# Design review: an antibody Fv against Plantactinospora flavin reductase

Target sequence: MYGPHARFRPHTPARPSFRCRTCGAPWPCQPARLGLLRAYRDNRIGLLVYLASQLQHALQDLPTTDPRELSARIVYWLPRSRPP

Starting Fv: VH: QVQLVQSGAEVKKPGSSVKVSCKASGYTFSSHVIHWVRQAPGQGLEWMGEITPGDGYTDYNQRFKGRVTITADESTSTAYMELSSLRSEDTAVYYCARLKGRASSDEPIWGQGTLVTVSS VL: DIVMTQTPLSLSVTPGQPASISCRSSQSLEDDDGDSLLHWYLQKPGQSPQLLIYEASNRASGVPDRFSGSGSGTDFTLKISRVEAEDVGVYYCMQLLFLPFTFGQGTKLEIK

A model of the two together, with the target as the first chain:
Amino acid sequence: MYGPHARFRPHTPARPSFRCRTCGAPWPCQPARLGLLRAYRDNRIGLLVYLASQLQHALQDLPTTDPRELSARIVYWLPRSRPP
Amino acid sequence: QVQLVQSGAEVKKPGSSVKVSCKASGYTFSSHVIHWVRQAPGQGLEWMGEITPGDGYTDYNQRFKGRVTITADESTSTAYMELSSLRSEDTAVYYCARLKGRASSDEPIWGQGTLVTVSS
Amino acid sequence: DIVMTQTPLSLSVTPGQPASISCRSSQSLEDDDGDSLLHWYLQKPGQSPQLLIYEASNRASGVPDRFSGSGSGTDFTLKISRVEAEDVGVYYCMQLLFLPFTFGQGTKLEIK
């Protein structure tokens, strides 16, 4: 994702808390969301596959959290778009 | 400057509700989790719950399930904690806080605390 | 819930002498990066808690170097190399790995 000469702190989920490794907020944090939208701007299916795999991990890590809330947070935050 | 400013002290009767406000300034409110922590007189700290203001996601300590509601208003940069069905054991100082993140620029801050006294 | 147990619950220290506070968690606080999600706070009389140490061993901004944290997993220690009068207050450890987040009972530090 980042170039070899840049210093970046990744906004990826730490386990088992499923909070951002960098900022500590429940993942995906705002920087993670923006980064994912930019990285996958031409590949929505790839983004959905990635987020689905992360949802599976979150369900394993957070078994007491309502799965519908996890789904909304991890997958359904994505902006919708429709051709006119 | 970065600060969290809370509403003033309250005296409440058992069975009523209290809503404490926490106004943030000096940083982007939607980008940081706000936590609520209480401290009964002469006692330790107890985490009550959290909200991520940007998406409204909340987590609650199950000890308070059904009695605590945490909300945020992005237009005023203010978080709220409401505790219902008050009992004398709920007499405490209530804090809002932004906790330390791992980024070097993420500095923690605590509100000044709000004393809520529950008495007949 | 993760139980955090502090010892001692009270300390009385002569100025200039060291102090050591222990915190033990009921299960590991280590995440998959190998970091221990354990913070130390000081609450001075009449004040809000203030962060001293984050992630077991990292000193927070503006905290004097006489404060140090160590440990990993379930056993953690806060050390003050030379206690000063301004260090009076209650020290808390806090775990931030699993909800609900939990604090130790507190250790009250007083000057002899």

The site on the reductase is an arginine-rich loop region, roughly Arg9 to Cys29, with neighboring helices bearing Arg33 and Arg73. At the start, heavy-chain Glu50 and Asp55 pair with target Arg19 and Arg33, respectively, while light-chain Asp32 and Asp33 share target Arg21. Numbering is sequential along each chain.

All structures and binding effects here are computed, and none has been tested experimentally.

## Heavy-chain aspartate 55 to tyrosine and arginine 102 to glutamate; light-chain aspartate 31 to phenylalanine

This candidate is predicted to be strongly deleterious. It removes the heavy-chain Asp55 salt bridge to target Arg33 and reverses a charge beside target Arg9. The candidate cannot be placed reliably, so the cause is unresolved.

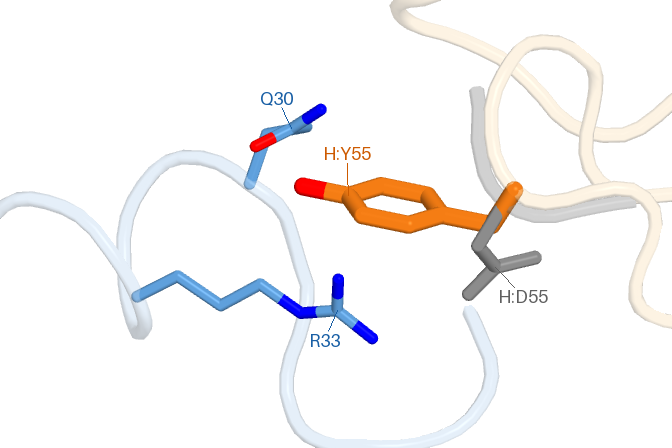
Heavy-chain aspartate 55 (gray) to tyrosine (orange) is overlaid on the earlier pose beside target Gln30 and Arg33 (blue). Each close-up shows one of several predicted models, with close polar atoms joined by dashes; the text goes by what most predictions agree on, which may be fewer bonds.

## Heavy-chain serine 31 to asparagine, valine 33 to isoleucine and glycine 101 to leucine

Predicted to be beneficial, this candidate becomes the current lead. Heavy-chain Leu101 rests against target Gly24, where glycine only grazed Cys23. Heavy-chain Ile33 keeps the contact with target Ala25, and position 31 still lacks a steady partner. Heavy-chain Ser104 and Ser105 gain hydrogen bonds to the target backbone at Thr22 and Cys23, while heavy-chain Arg102 loses one. A closer overall loop fit may explain the gain.

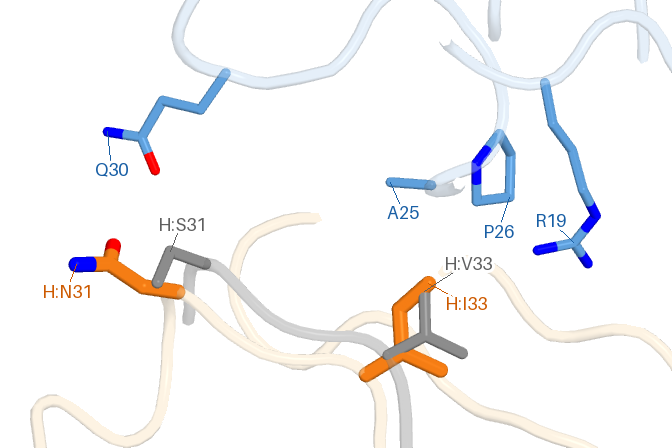
Heavy-chain valine 33 to isoleucine and serine 31 to asparagine appear with target Ala25, Pro26 and Gln30.

## Heavy-chain isoleucine 33 to valine, serine 104 to leucine and aspartate 106 to glycine

The predicted effect is neutral, and the current lead stays. Heavy-chain Val33 still reaches target Ala25, and position 106 remains disengaged. Heavy-chain Leu104 trades a hydrogen bond for packing against target Thr22, apparently an even exchange.

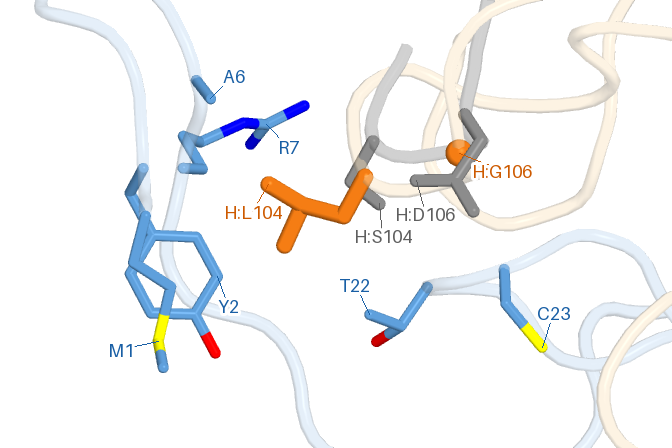
Heavy-chain serine 104 to leucine and aspartate 106 to glycine appear with target Arg7 and Thr22.

## Heavy-chain leucine 101 to arginine; light-chain aspartate 33 to glutamate

Together these are predicted to be strongly deleterious. No dependable pose emerges. Arginine puts positive charge where leucine met target Gly24, plausibly a poor match for this basic site. Glutamate keeps its charge but may be too long for aspartate's bridges to target Arg9 and Arg21.

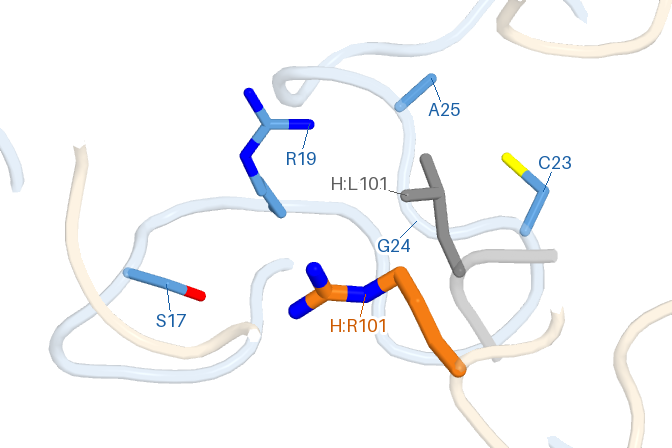
Heavy-chain leucine 101 to arginine is shown with target Arg19 and Gly24.

## Heavy-chain arginine 102 to tyrosine; light-chain aspartate 32 to alanine

Modeling predicts a strongly deleterious effect. Light-chain Ala32 retains a backbone hydrogen bond with target Arg15 but cannot bridge to Arg21. Heavy-chain Tyr102 leaves target Thr22 through Gly24 for Ala14, Ser17 and Arg19. The pose shifts, losing contacts with target Arg33 and Arg73, which may outweigh the new packing.

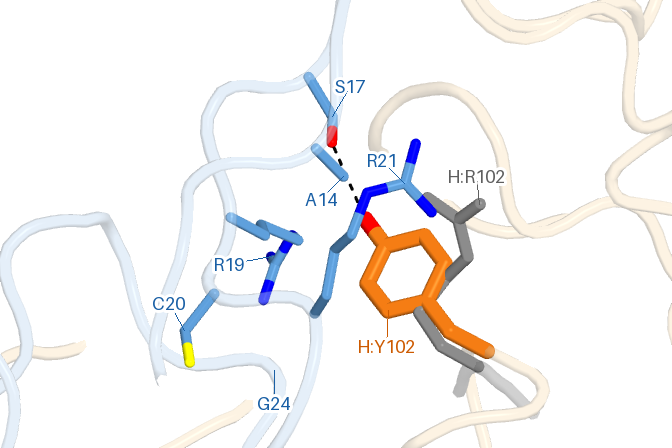
Heavy-chain arginine 102 to tyrosine appears near target Ser17 and Arg21, with the old binder overlaid on the new pose.

## Heavy-chain tyrosine 57 to isoleucine; light-chain aspartate 33 to asparagine

This pair is predicted to be deleterious. Isoleucine loses the ring's packing against target Arg73. Uncharged asparagine replaces salt bridges to target Arg9 and Arg21 with a hydrogen bond to Arg21. Either loss could matter.

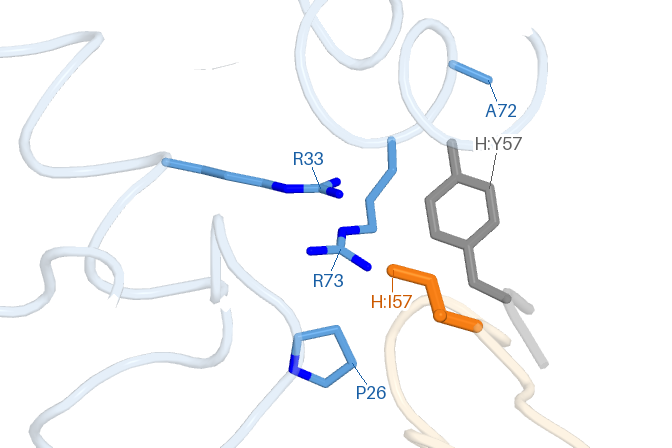
Heavy-chain tyrosine 57 to isoleucine is shown with target Arg33 and Arg73.

## Heavy-chain aspartate 55 to glycine; light-chain aspartate 35 to serine and phenylalanine 101 to leucine

The combination is predicted to be strongly deleterious. It removes the acids paired with target Arg33 and Arg9, plus a ring that brushes target Arg19. Weaker charge complementarity is plausible, though there is no trustworthy pose to check.

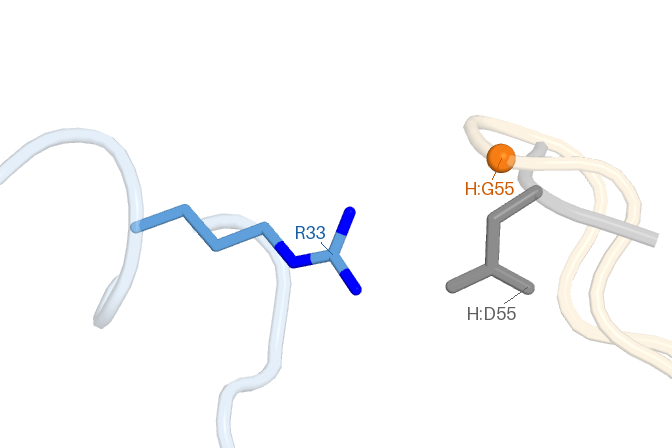
Heavy-chain aspartate 55 to glycine is drawn beside target Arg33.

## Heavy-chain isoleucine 33 to phenylalanine and serine 104 to phenylalanine

A strongly deleterious effect is predicted. The rings add packing against target Pro26 and Arg7, respectively, while serine's hydrogen bond to the target Thr22 backbone disappears. These contacts do not readily explain so large a penalty.

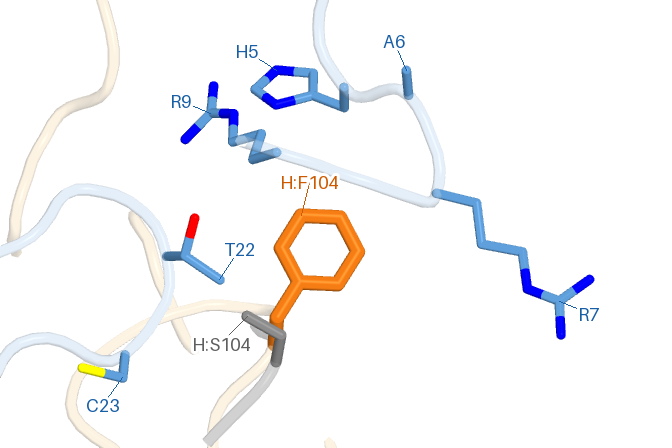
Heavy-chain serine 104 to phenylalanine appears with target Arg7 and Thr22.

## Heavy-chain leucine 101 to phenylalanine; light-chain aspartate 33 to tyrosine and aspartate 35 to asparagine

This candidate is predicted to be strongly deleterious, and its placement is uncertain. It neutralizes both acids that engage target Arg9 and adds bulk beside target Gly24. Lost attraction or crowding could be responsible.

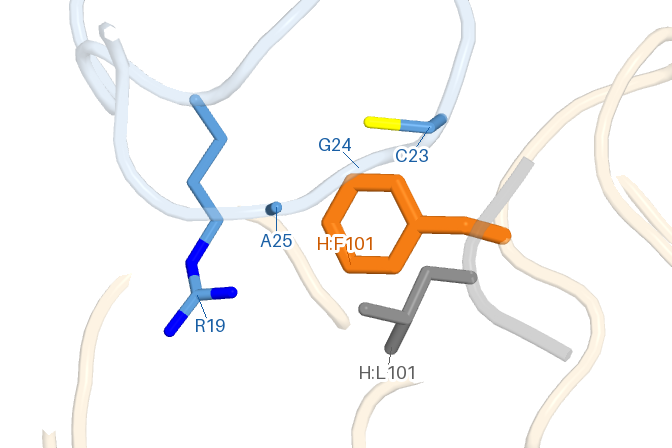
Heavy-chain leucine 101 to phenylalanine is shown with target Cys23 and Gly24.

## Heavy-chain aspartate 55 to glutamine and proline 108 to aspartate

These changes are predicted to be beneficial and join the current lead. Heavy-chain Gln55 lies against target Arg33 in place of the salt bridge, suggesting that this charge pair is dispensable. Heavy-chain Arg102 gains a hydrogen bond to the target Arg21 backbone. Neither residue at heavy-chain 108 makes steady contact, so any contribution is probably indirect.

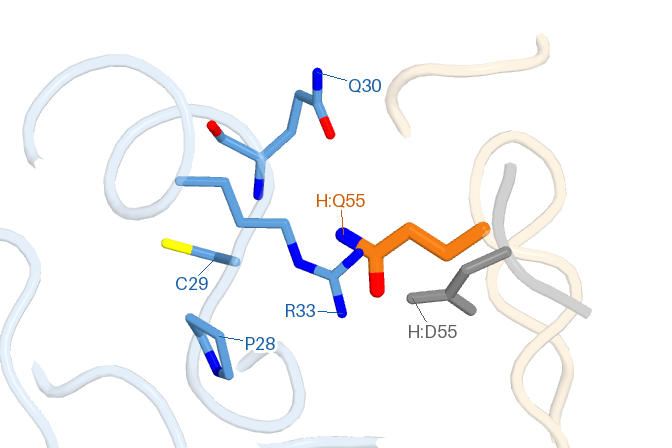
Heavy-chain aspartate 55 to glutamine is drawn with target Gln30 and Arg33.

## Heavy-chain threonine 52 to valine and proline 53 to threonine; light-chain leucine 96 to alanine

The set is predicted to be beneficial and is carried forward. Valine packs against target Pro26, which threonine only skimmed; a methyl in place of a hydroxyl plausibly suits that nonpolar ring. The other changed positions make no steady contact, though they may contribute. Heavy-chain Asn31, Ile33 and Tyr57 gain packing with target Gln30, Pro26 and Glu69, respectively, while contacts with target Gly24 and the Arg21 backbone are lost.

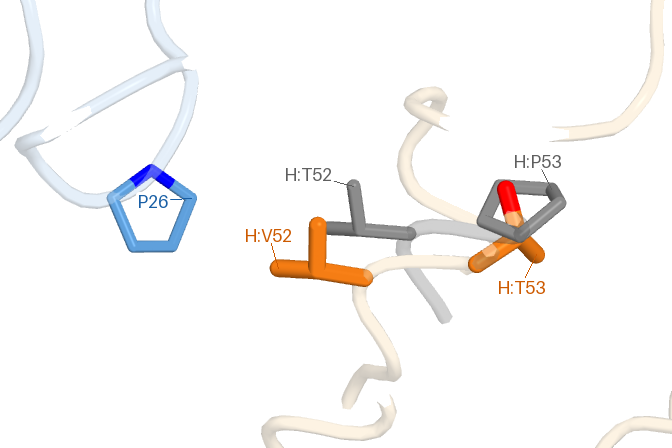
Heavy-chain threonine 52 to valine and proline 53 to threonine appear with target Pro26.

## Light-chain aspartate 31 to glutamine and aspartate 33 to arginine

The predicted effect is deleterious. Light-chain Gln31 gains a hydrogen bond to target Ser17, but the new arginine forfeits the bridges to target Arg9 and Arg21. It also sits close to the latter, probably causing repulsion.

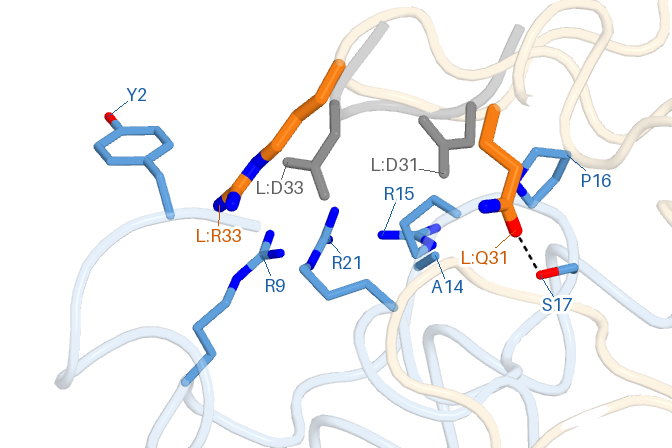
Light-chain aspartate 33 to arginine and aspartate 31 to glutamine appear with target Arg9, Ser17 and Arg21.

## Heavy-chain tyrosine 57 to isoleucine; light-chain aspartate 31 to tyrosine and aspartate 32 to tryptophan

These are predicted to be strongly deleterious. In the current lead, heavy-chain Tyr57 contacts target Pro26, Glu69 and Arg73, while light-chain Asp32 holds target Arg15 and Arg21. Both anchors may be disrupted, but no reliable pose is available.

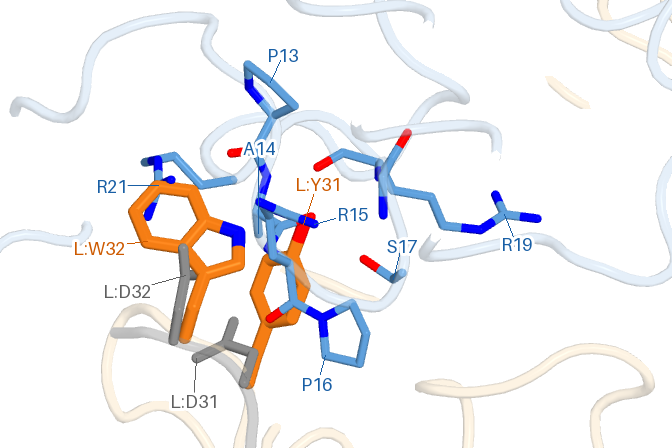
Light-chain aspartate 32 to tryptophan and aspartate 31 to tyrosine are overlaid on the earlier pose near target Arg15 and Arg21.

## Heavy-chain glutamate 50 to glutamine; light-chain aspartate 33 to threonine

This candidate is predicted to be deleterious. Glutamine reduces the salt bridge with target Arg19 to a hydrogen bond. Threonine still touches target Arg21 but loses both ionic pairings, suggesting that contact alone cannot replace charge here.

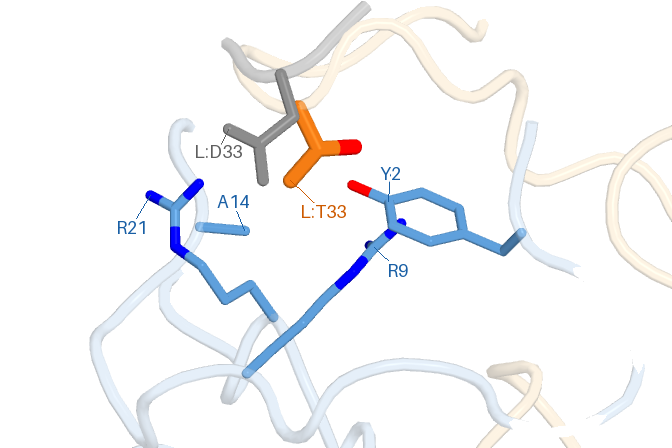
Light-chain aspartate 33 to threonine is shown with target Arg9 and Arg21.

## Heavy-chain arginine 102 to tyrosine; light-chain alanine 96 to leucine

Modeling predicts this pair to be strongly deleterious. Tyrosine removes a like charge near target Arg9 but exchanges packing against target Thr22 and Cys23 for Gly24. Contacts with target Thr65 and Glu69 also vanish, and the restored light-chain leucine has no steady partner. Arginine's fit along the loop may be worth its electrostatic cost.

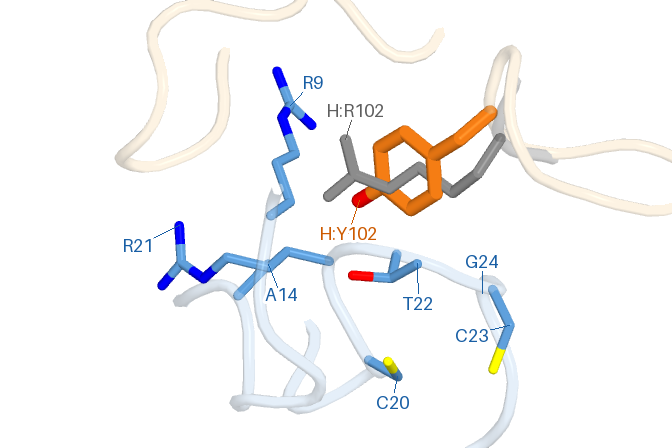
Heavy-chain arginine 102 to tyrosine appears with target Arg9, Arg21 and Thr22.

## Heavy-chain tyrosine 57 to glutamate and aspartate 59 to asparagine

The changes are predicted to be deleterious. Glutamate bridges to target Arg33 but gives up tyrosine's contacts with target Pro26, Glu69 and Arg73. Asparagine hydrogen-bonds to target Arg73 instead of Thr65. The new polar contacts apparently cannot repay these losses.

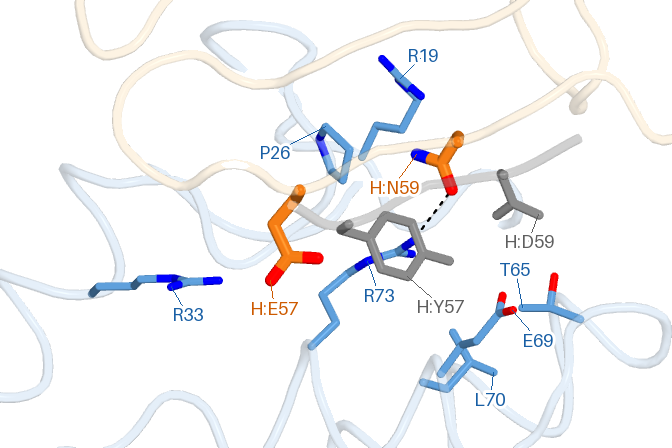
Heavy-chain tyrosine 57 to glutamate and aspartate 59 to asparagine appear with target Arg33, Thr65 and Arg73.

## The resulting design

Best overall sequence: VH: QVQLVQSGAEVKKPGSSVKVSCKASGYTFSNHIIHWVRQAPGQGLEWMGEIVTGQGYTDYNQRFKGRVTITADESTSTAYMELSSLRSEDTAVYYCARLKLRASSDEDIWGQGTLVTVSS VL: DIVMTQTPLSLSVTPGQPASISCRSSQSLEDDDGDSLLHWYLQKPGQSPQLLIYEASNRASGVPDRFSGSGSGTDFTLKISRVEAEDVGVYYCMQALFLPFTFGQGTKLEIK

It carries heavy-chain Asn31, Ile33, Val52, Thr53, Gln55, Leu101 and Asp108, plus light-chain Ala96. Together these are predicted to be strongly beneficial relative to the start, and the interface is modeled with confidence.

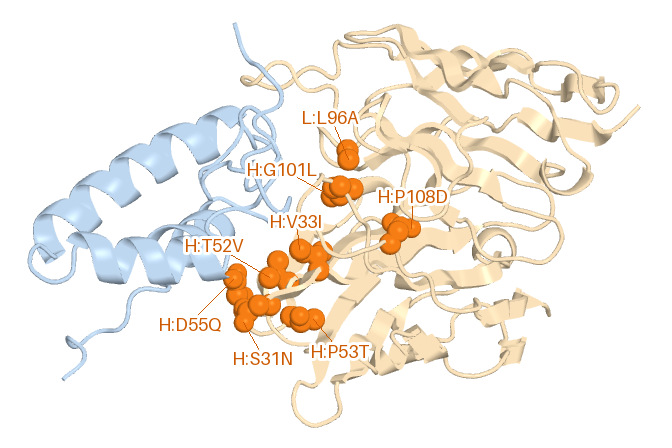
The final complex shows the target in pale blue, the binder in pale orange and changed side chains as orange spheres.

## What the target wants

Every candidate combines changes, so individual preferences are inferences. The predictions favor acids facing target Arg9, Arg19 and Arg21: light-chain Asp32, Asp33 and Asp35, and heavy-chain Glu50. Beside target Arg33, neutral heavy-chain Gln55 suffices.

They also favor medium-sized nonpolar side chains at heavy-chain 33 and 52 against target Ala25 and Pro26, and heavy-chain Tyr57 against target Arg73. Heavy-chain Arg102 and Ser105 follow the target's Arg21 to Cys23 stretch. Light-chain Leu97 and Phe98 cover target Pro16, although alternatives are untested.

The predictions argue against neutralizing or enlarging the bridging light-chain acids, replacing heavy-chain Tyr57 or Arg102, and adding aromatic bulk at heavy-chain 33, 101 or 104.